The target is a Sel1 repeat family protein from Morganella.

Target sequence: MHNRGLRMRYGDNDMNLKPAGILLMSLFMAPYAAAESGGLPPEVVQLQQQAQSGEAQAQYQLAVRYLRGDGVEKNEAQAVTWLEKSAAQHNADALYVLGSLYAHGNGVTEDKNKAVEFYDKAREQNHPGAQYMLGIMYLEGKYVAPNYKYARYLIGEACKGGADGACDAYSRLPPP

Starting binder sequence: SKEELRKLFLEIYDSLSDEEFKNFIKFLDEKVKNGDLSKEERFSFFNPPNADKRTKEALEEMLDVYEEFFEEQQQ

Predicted structure:
Amino acid sequence: MHNRGLRMRYGDNDMNLKPAGILLMSLFMAPYAAAESGGLPPEVVQLQQQAQSGEAQAQYQLAVRYLRGDGVEKNEAQAVTWLEKSAAQHNADALYVLGSLYAHGNGVTEDKNKAVEFYDKAREQNHPGAQYMLGIMYLEGKYVAPNYKYARYLIGEACKGGADGACDAYSRLPPP
Amino acid sequence: SKEELRKLFLEIYDSLSDEEFKNFIKFLDEKVKNGDLSKEERFSFFNPPNADKRTKEALEEMLDVYEEFFEEQQQ
């Protein structure tokens, strides 16, 4: 058994290395393998393929990864591109996130009218996060004229749908 | 008068129960989907008519939408 070793199939010589060399090769190969696989994680590659094929939920999920820098370098502009494609297919999660991006100017220029429009489209599909955000807007009179009755309705529906904090907010509203 | 129409609108709006209001939202959403109401017209129901900007004609049209809604609820 010769290492010539060790064999990676090209001339090695010599690779008849002392233990430290073998350790370095292992460490080099391990980081190299991690770097090679770290180009993009397999689950991100699969998600990209699904998003490119037009799957609206995959487009939304890929966008979220770009917003978070999860398995890809953070890129808000790229996230907006994927969200727009997903929202064009009426994906309620994508509509909700676009509403938030326009409300805060993340990856897009802040636009209060678009924020309300996207939240309302997601609300049409009973998206609890959109119901909650739109409800807060009407409660505070942010971007819209204040309307307590509509705010109470929206926050109540958001609570029923499980939006974080919506039930607590609803319980603190004055009675009708 | 314009003031009387606005007061009537507010009385109707404020009188809806939580369940009636939920049904009214669904009714408005369907009318927008069917093209019988514009999104701007739907928005007007939630922009309280403290609205020096609303005309008497616009208020009358909004009251007609309420009338149609209540007629459907009786089916």

Every structure and every effect on binding described here is computed by a predictive model rather than measured.

The first design, F43->K/P49->M/Y66->F, is computed to bind more tightly than the starting binder. Binder F43 rests against target V144, whereas the lysine has no lasting partner. M49 only grazes target A145, and position 66 stays out of the interface. Elsewhere, binder D18 settles against target R152 and P176, while binder R42 loses its salt bridge to target D120. These shifts do not clearly explain the gain, but the contact with V144 appears dispensable. All three mutations carry forward in this design, now the incumbent.

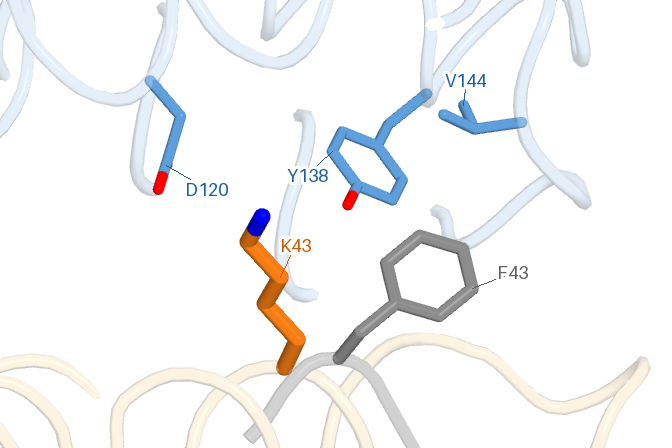
F43->K near target D120, Y138 and V144, with the old side chain in gray, the new one in orange and target residues in blue. In every panel, a dashed line is a polar contact in that particular model; only those that persist from model to model count as bonds in the text.

In silico, Y13->F/F46->L/P48->E should lower affinity sharply relative to the incumbent, and no reliable bound structure emerges. Binder Y13 hydrogen-bonds to target N147, and phenylalanine lacks its hydroxyl. Binder F46 lies against target Y138 and Y150, where leucine offers no aromatic face. Glutamate brings charge and flexibility to a binder loop that skims target A145 and P146. Any of these could contribute.

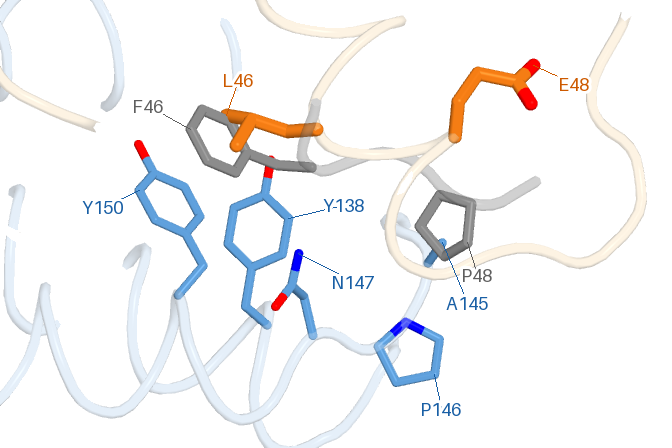
F46->L and P48->E with target Y138, A145, P146, N147 and Y150.

Upon E20->Q/K22->A, the complex is predicted to form more readily. Binder K22 lies against target Y153 but also brings its positive charge close to target K160. Alanine keeps the contact with the ring and removes that repulsion, a plausible source of the gain. Binder position 20 has no persistent contact before or after, though its share cannot be separated. The incumbent takes on both mutations.

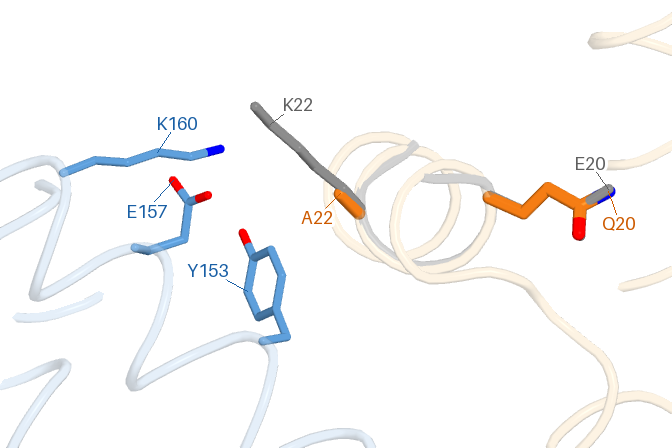
K22->A and E20->Q with target Y153, E157 and K160.

Probably, D18->S/A22->I/P48->I leaves the binder holding the target far less tightly, with no credible docking predicted. Serine cannot replace the salt bridge from binder D18 to target R152. Isoleucine at binder position 22 puts a β-branched side chain, less suited to a helix than alanine, beside target Y153. The binder loop also loses its proline, so the cause remains open.

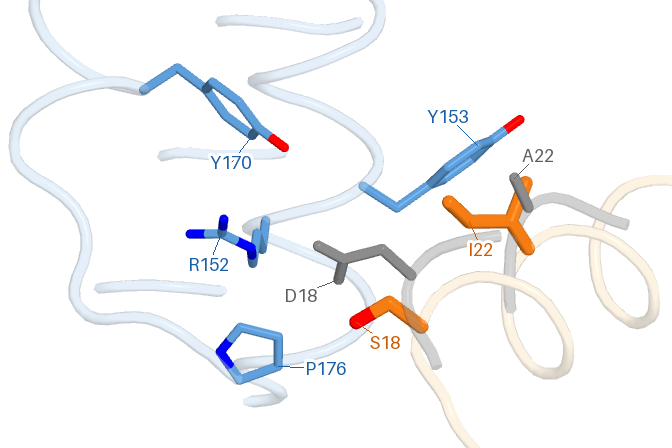
D18->S and A22->I with target R152, Y153, Y170 and P176.

Computed for Y13->R/D18->Q/P48->S: much weaker binding, without a dependable pose. Binder Y13 lies against target N147 and K149, and arginine would replace its ring with a positive charge next to that lysine. Glutamine at binder position 18 removes the negative partner of target R152. Both changes seem ill suited to this basic patch, and the loop proline is again missing.

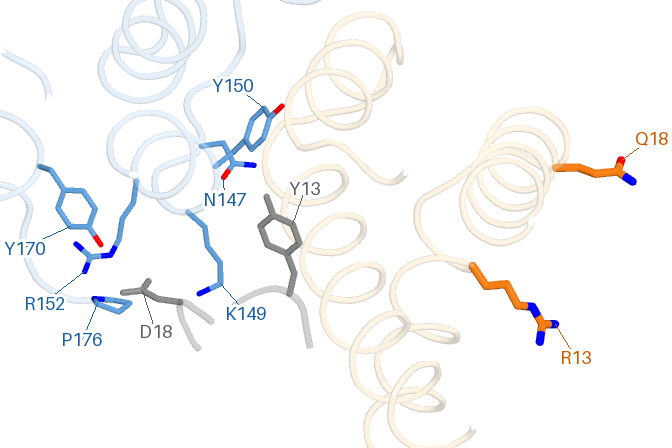
Y13->R and D18->Q, overlaid on the earlier design's pose, with target N147, K149, Y150, R152, Y170 and P176.

In silico, Y13->F/A22->D/D29->E should greatly reduce affinity, and the binder finds no convincing placement. The hydroxyl that can bond to target N147 is gone, and aspartate, a poor helix former, sets a charge against the ring of target Y153. Glutamate keeps the charge with which binder D29 pairs with target R123, so it looks the mildest of these changes.

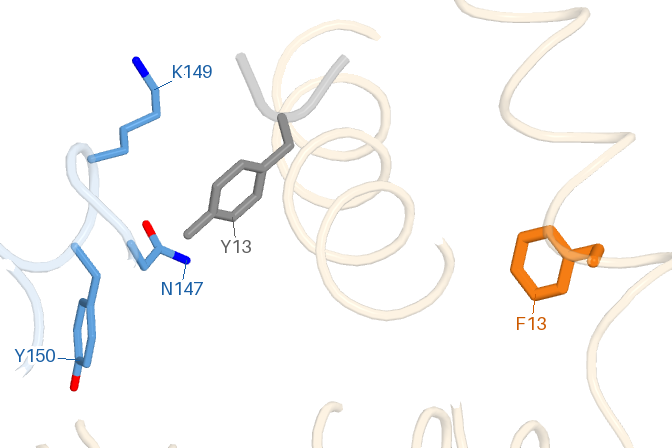
Y13->F, superimposed on the earlier design's pose, with target N147, K149 and Y150.

Upon I25->V/D29->E/R42->Q, the modelled complex forms far less readily. Binder I25 spans target Y150 and Y153, but the shorter valine reaches only Y153. Binder R42 hydrogen-bonds to Y150, whereas glutamine makes no stable contact, and binder F46 also slips off target Y138. E29 preserves the salt bridge to target R123. The loosened hold on Y150 is the likeliest explanation, apparently outweighing any relief from removing the R42 charge near R123.

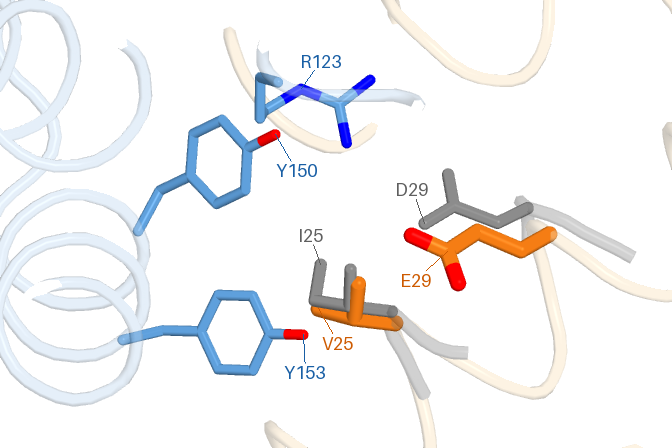
I25->V and D29->E with target R123, Y150 and Y153.

D18->Y/A22->V/R42->W probably leaves the binder attached much less tightly, as no trustworthy complex is predicted. Bulky aromatic rings replace the binder's charged partner for target R152 and its hydrogen-bond partner for target Y150, while valine adds branching beside target Y153. Extra hydrophobic surface seems a poor substitute for these polar interactions.

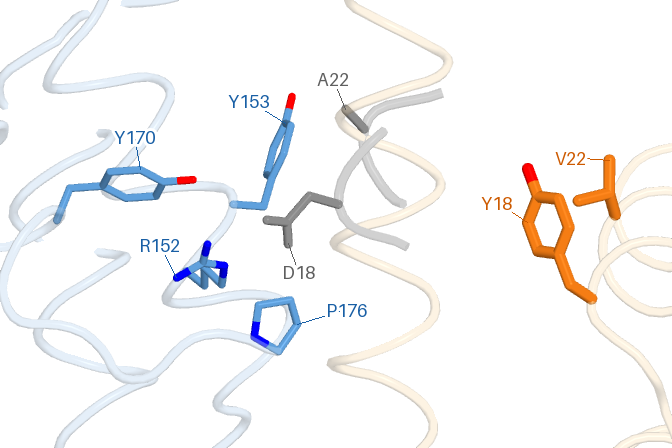
D18->Y and A22->V, placed on the earlier design's pose, with target R152, Y153, Y170 and P176.

For F21->I/R42->D/P48->K, the computation gives far weaker binding and no secure pose. Binder F21 nestles among target K149, Y150 and Y153, and isoleucine would cover less of that surface. Aspartate at binder position 42 could complement target R123, but it is much shorter than arginine and would lie near target D120. Lysine displaces the binder's loop proline, and the individual effects cannot be untangled.

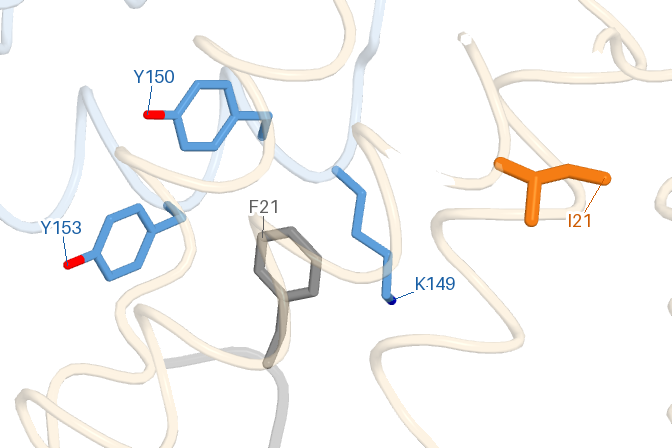
F21->I, overlaid on the earlier design's pose, with target K149, Y150 and Y153.

In silico, E30->R/N50->S should not appreciably alter affinity. Neither binder position engages the target before or after, which may be why even a charge reversal is tolerated. Binder D18 loses touch with target P176, suggesting that this contact is minor. The incumbent stays.

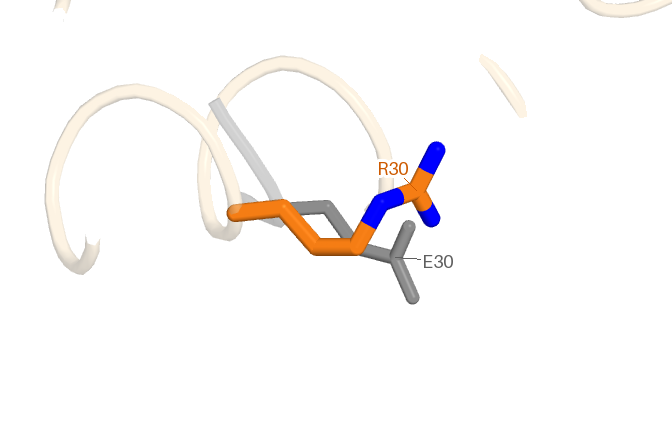
E30->R, with no target residue near enough to be drawn.

Upon D29->H/R42->L/F46->M, the complex is expected to form much less readily, and its arrangement is unresolved. Histidine gives up the negative charge facing target R123, leucine cannot hydrogen-bond to target Y150, and methionine puts a flexible chain in place of the ring against target Y138 and Y150. The loss may well be cumulative.

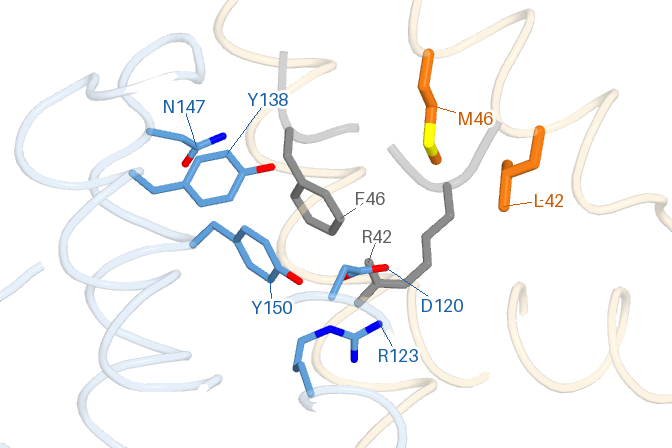
F46->M and R42->L, set on the earlier design's pose, with target D120, R123, Y138, N147 and Y150.

Probably, Y13->L/L16->F/D18->E leaves the binder gripping the target less tightly. In the model, leucine at binder position 13 loses the hydrogen bond and packing with target N147 and merely brushes target K149. Binder F16 keeps its hydrogen bond to K149, which uses the binder's backbone. Binder E18 still pairs with target R152, though it no longer lies closely against it. The missing tyrosine is therefore the leading suspect.

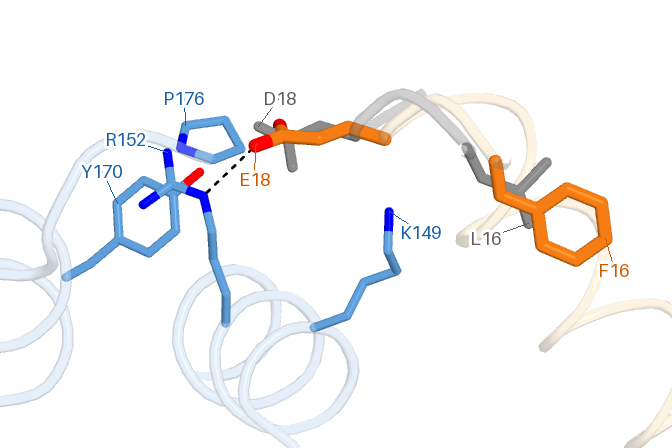
D18->E and L16->F with target K149, R152, Y170 and P176.

Computed for D14->W/R42->M/F46->V: a steep fall in binding, with no well-defined complex. Binder D14 has only a glancing contact with target K149, so tryptophan has little to displace. More telling, perhaps, methionine cannot reproduce the hydrogen bond from binder R42 to target Y150, and valine is probably too short to bridge target Y138 and Y150 as binder F46 does.

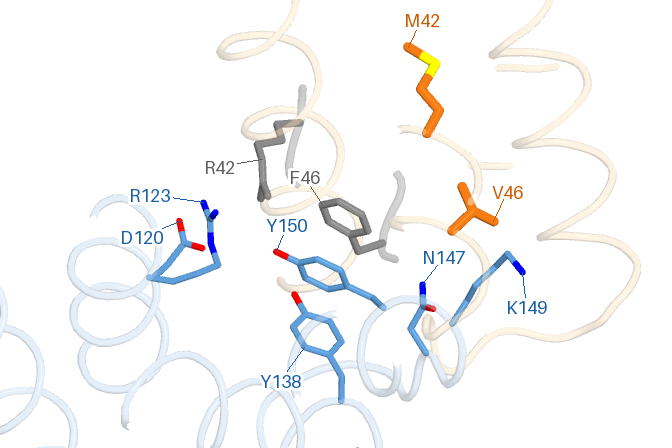
F46->V and R42->M, superimposed on the earlier design's pose, with target D120, R123, Y138, N147, K149 and Y150.

In silico, Y13->F/F45->Y/F46->L should lower affinity. Binder F13 still lies against target K149 but lets go of N147. Binder L46 keeps its backbone hydrogen bond to N147 and its contact with target Y150 but misses Y138, and binder Y45 loses a faint touch on N147. A new salt bridge from binder D18 to K149 and a hydrogen bond from binder N47 to the backbone of target A145 apparently fail to compensate, and binder D29 parts from target R123. Y13->F/F46->L retains a pose here but not alongside P48->E, which hints that the proline matters.

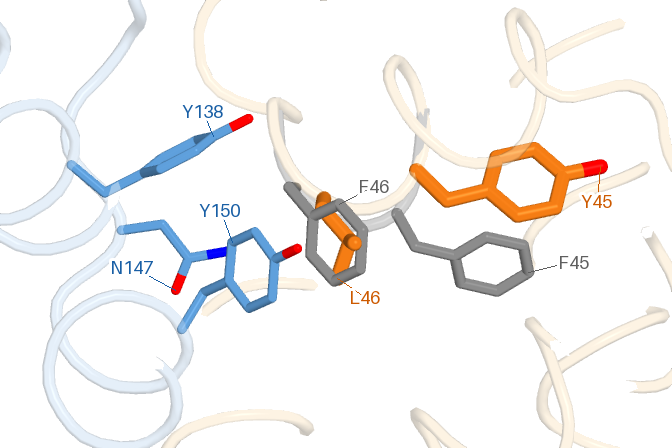
F46->L and F45->Y with target Y138, N147 and Y150.

Upon Y13->L/I25->V/R42->F, the complex is predicted to form far less readily, with no reliable docking. The first two mutations have already been seen to shed contacts with target N147 and Y150, respectively, and phenylalanine cannot supply the hydrogen bond from binder position 42. Weakening these neighbouring anchors together probably leaves too little to orient the binder.

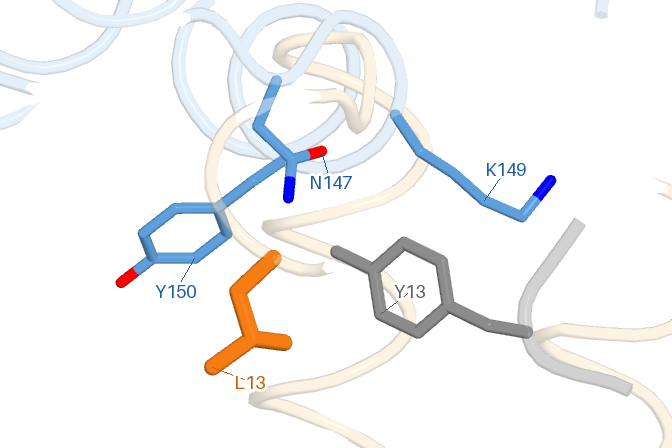
Y13->L, placed on the earlier design's pose, with target N147, K149 and Y150.

Probably, D14->N/N50->S/A58->E leaves the binder holding the target more tightly. In the model, binder N14 grazes target K149 just as the aspartate does, and binder positions 50 and 58 remain clear of the target. The contacts do not explain the improvement, and no single mutation can be credited. All three are kept.

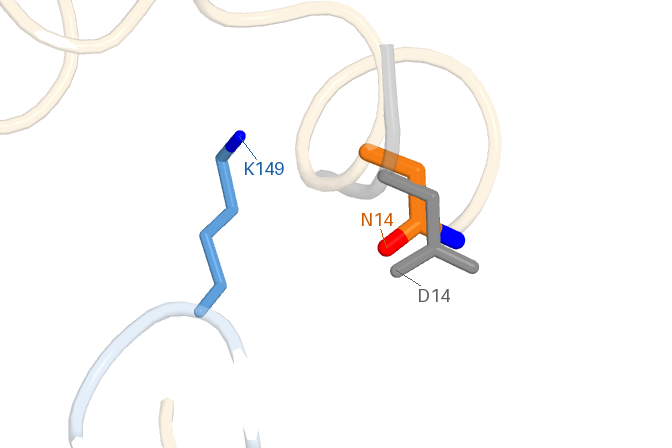
D14->N beside target K149.

This last design is the best overall. It combines D14->N/E20->Q/K22->A/F43->K/P49->M/N50->S/A58->E/Y66->F, has a confidently modelled interface, and is predicted to bind far better than the starting binder.

Final binder sequence: SKEELRKLFLEIYNSLSDEQFANFIKFLDEKVKNGDLSKEERKSFFNPMSADKRTKEELEEMLDVFEEFFEEQQQ

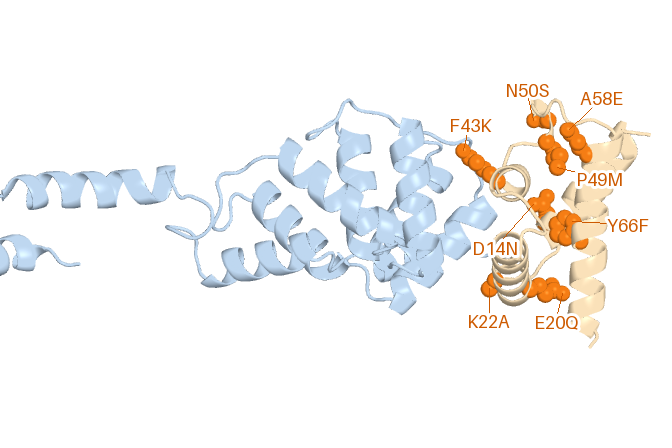
The whole final complex, with the target in pale blue, the binder in pale orange and the side chains that differ from the start as orange spheres.

For this target, the predictions favor a hydrophobic core laid over its Y150 and Y153 and ringed by polar anchors. On the binder, that means aromatic rings at F21 and F46, the full reach of isoleucine at I25, and alanine at position 22 rather than a lysine near target K160. Binder position 13 does best as tyrosine, which can both lie against target K149 and hydrogen-bond to N147. Backbone hydrogen bonds from binder L16 to K149 and from binder F46 to N147 complete that patch.

Around the core, the predictions favor acidic side chains at binder positions 18 and 29, facing target R152 and R123. They also favor arginine at binder position 42, which in the final model bonds to both target Y150 and D120, while nearby binder K39 pairs with target E124. Binder P48, resting on target A145, is best left as proline.

The changes to avoid are shrinking the core side chains, removing the Y13 hydroxyl or the acidic charges, and replacing R42 or P48, although each was tested only alongside other mutations. The predicted gains come from designs that leave these anchors intact and alter the rim of the interface or positions beyond it.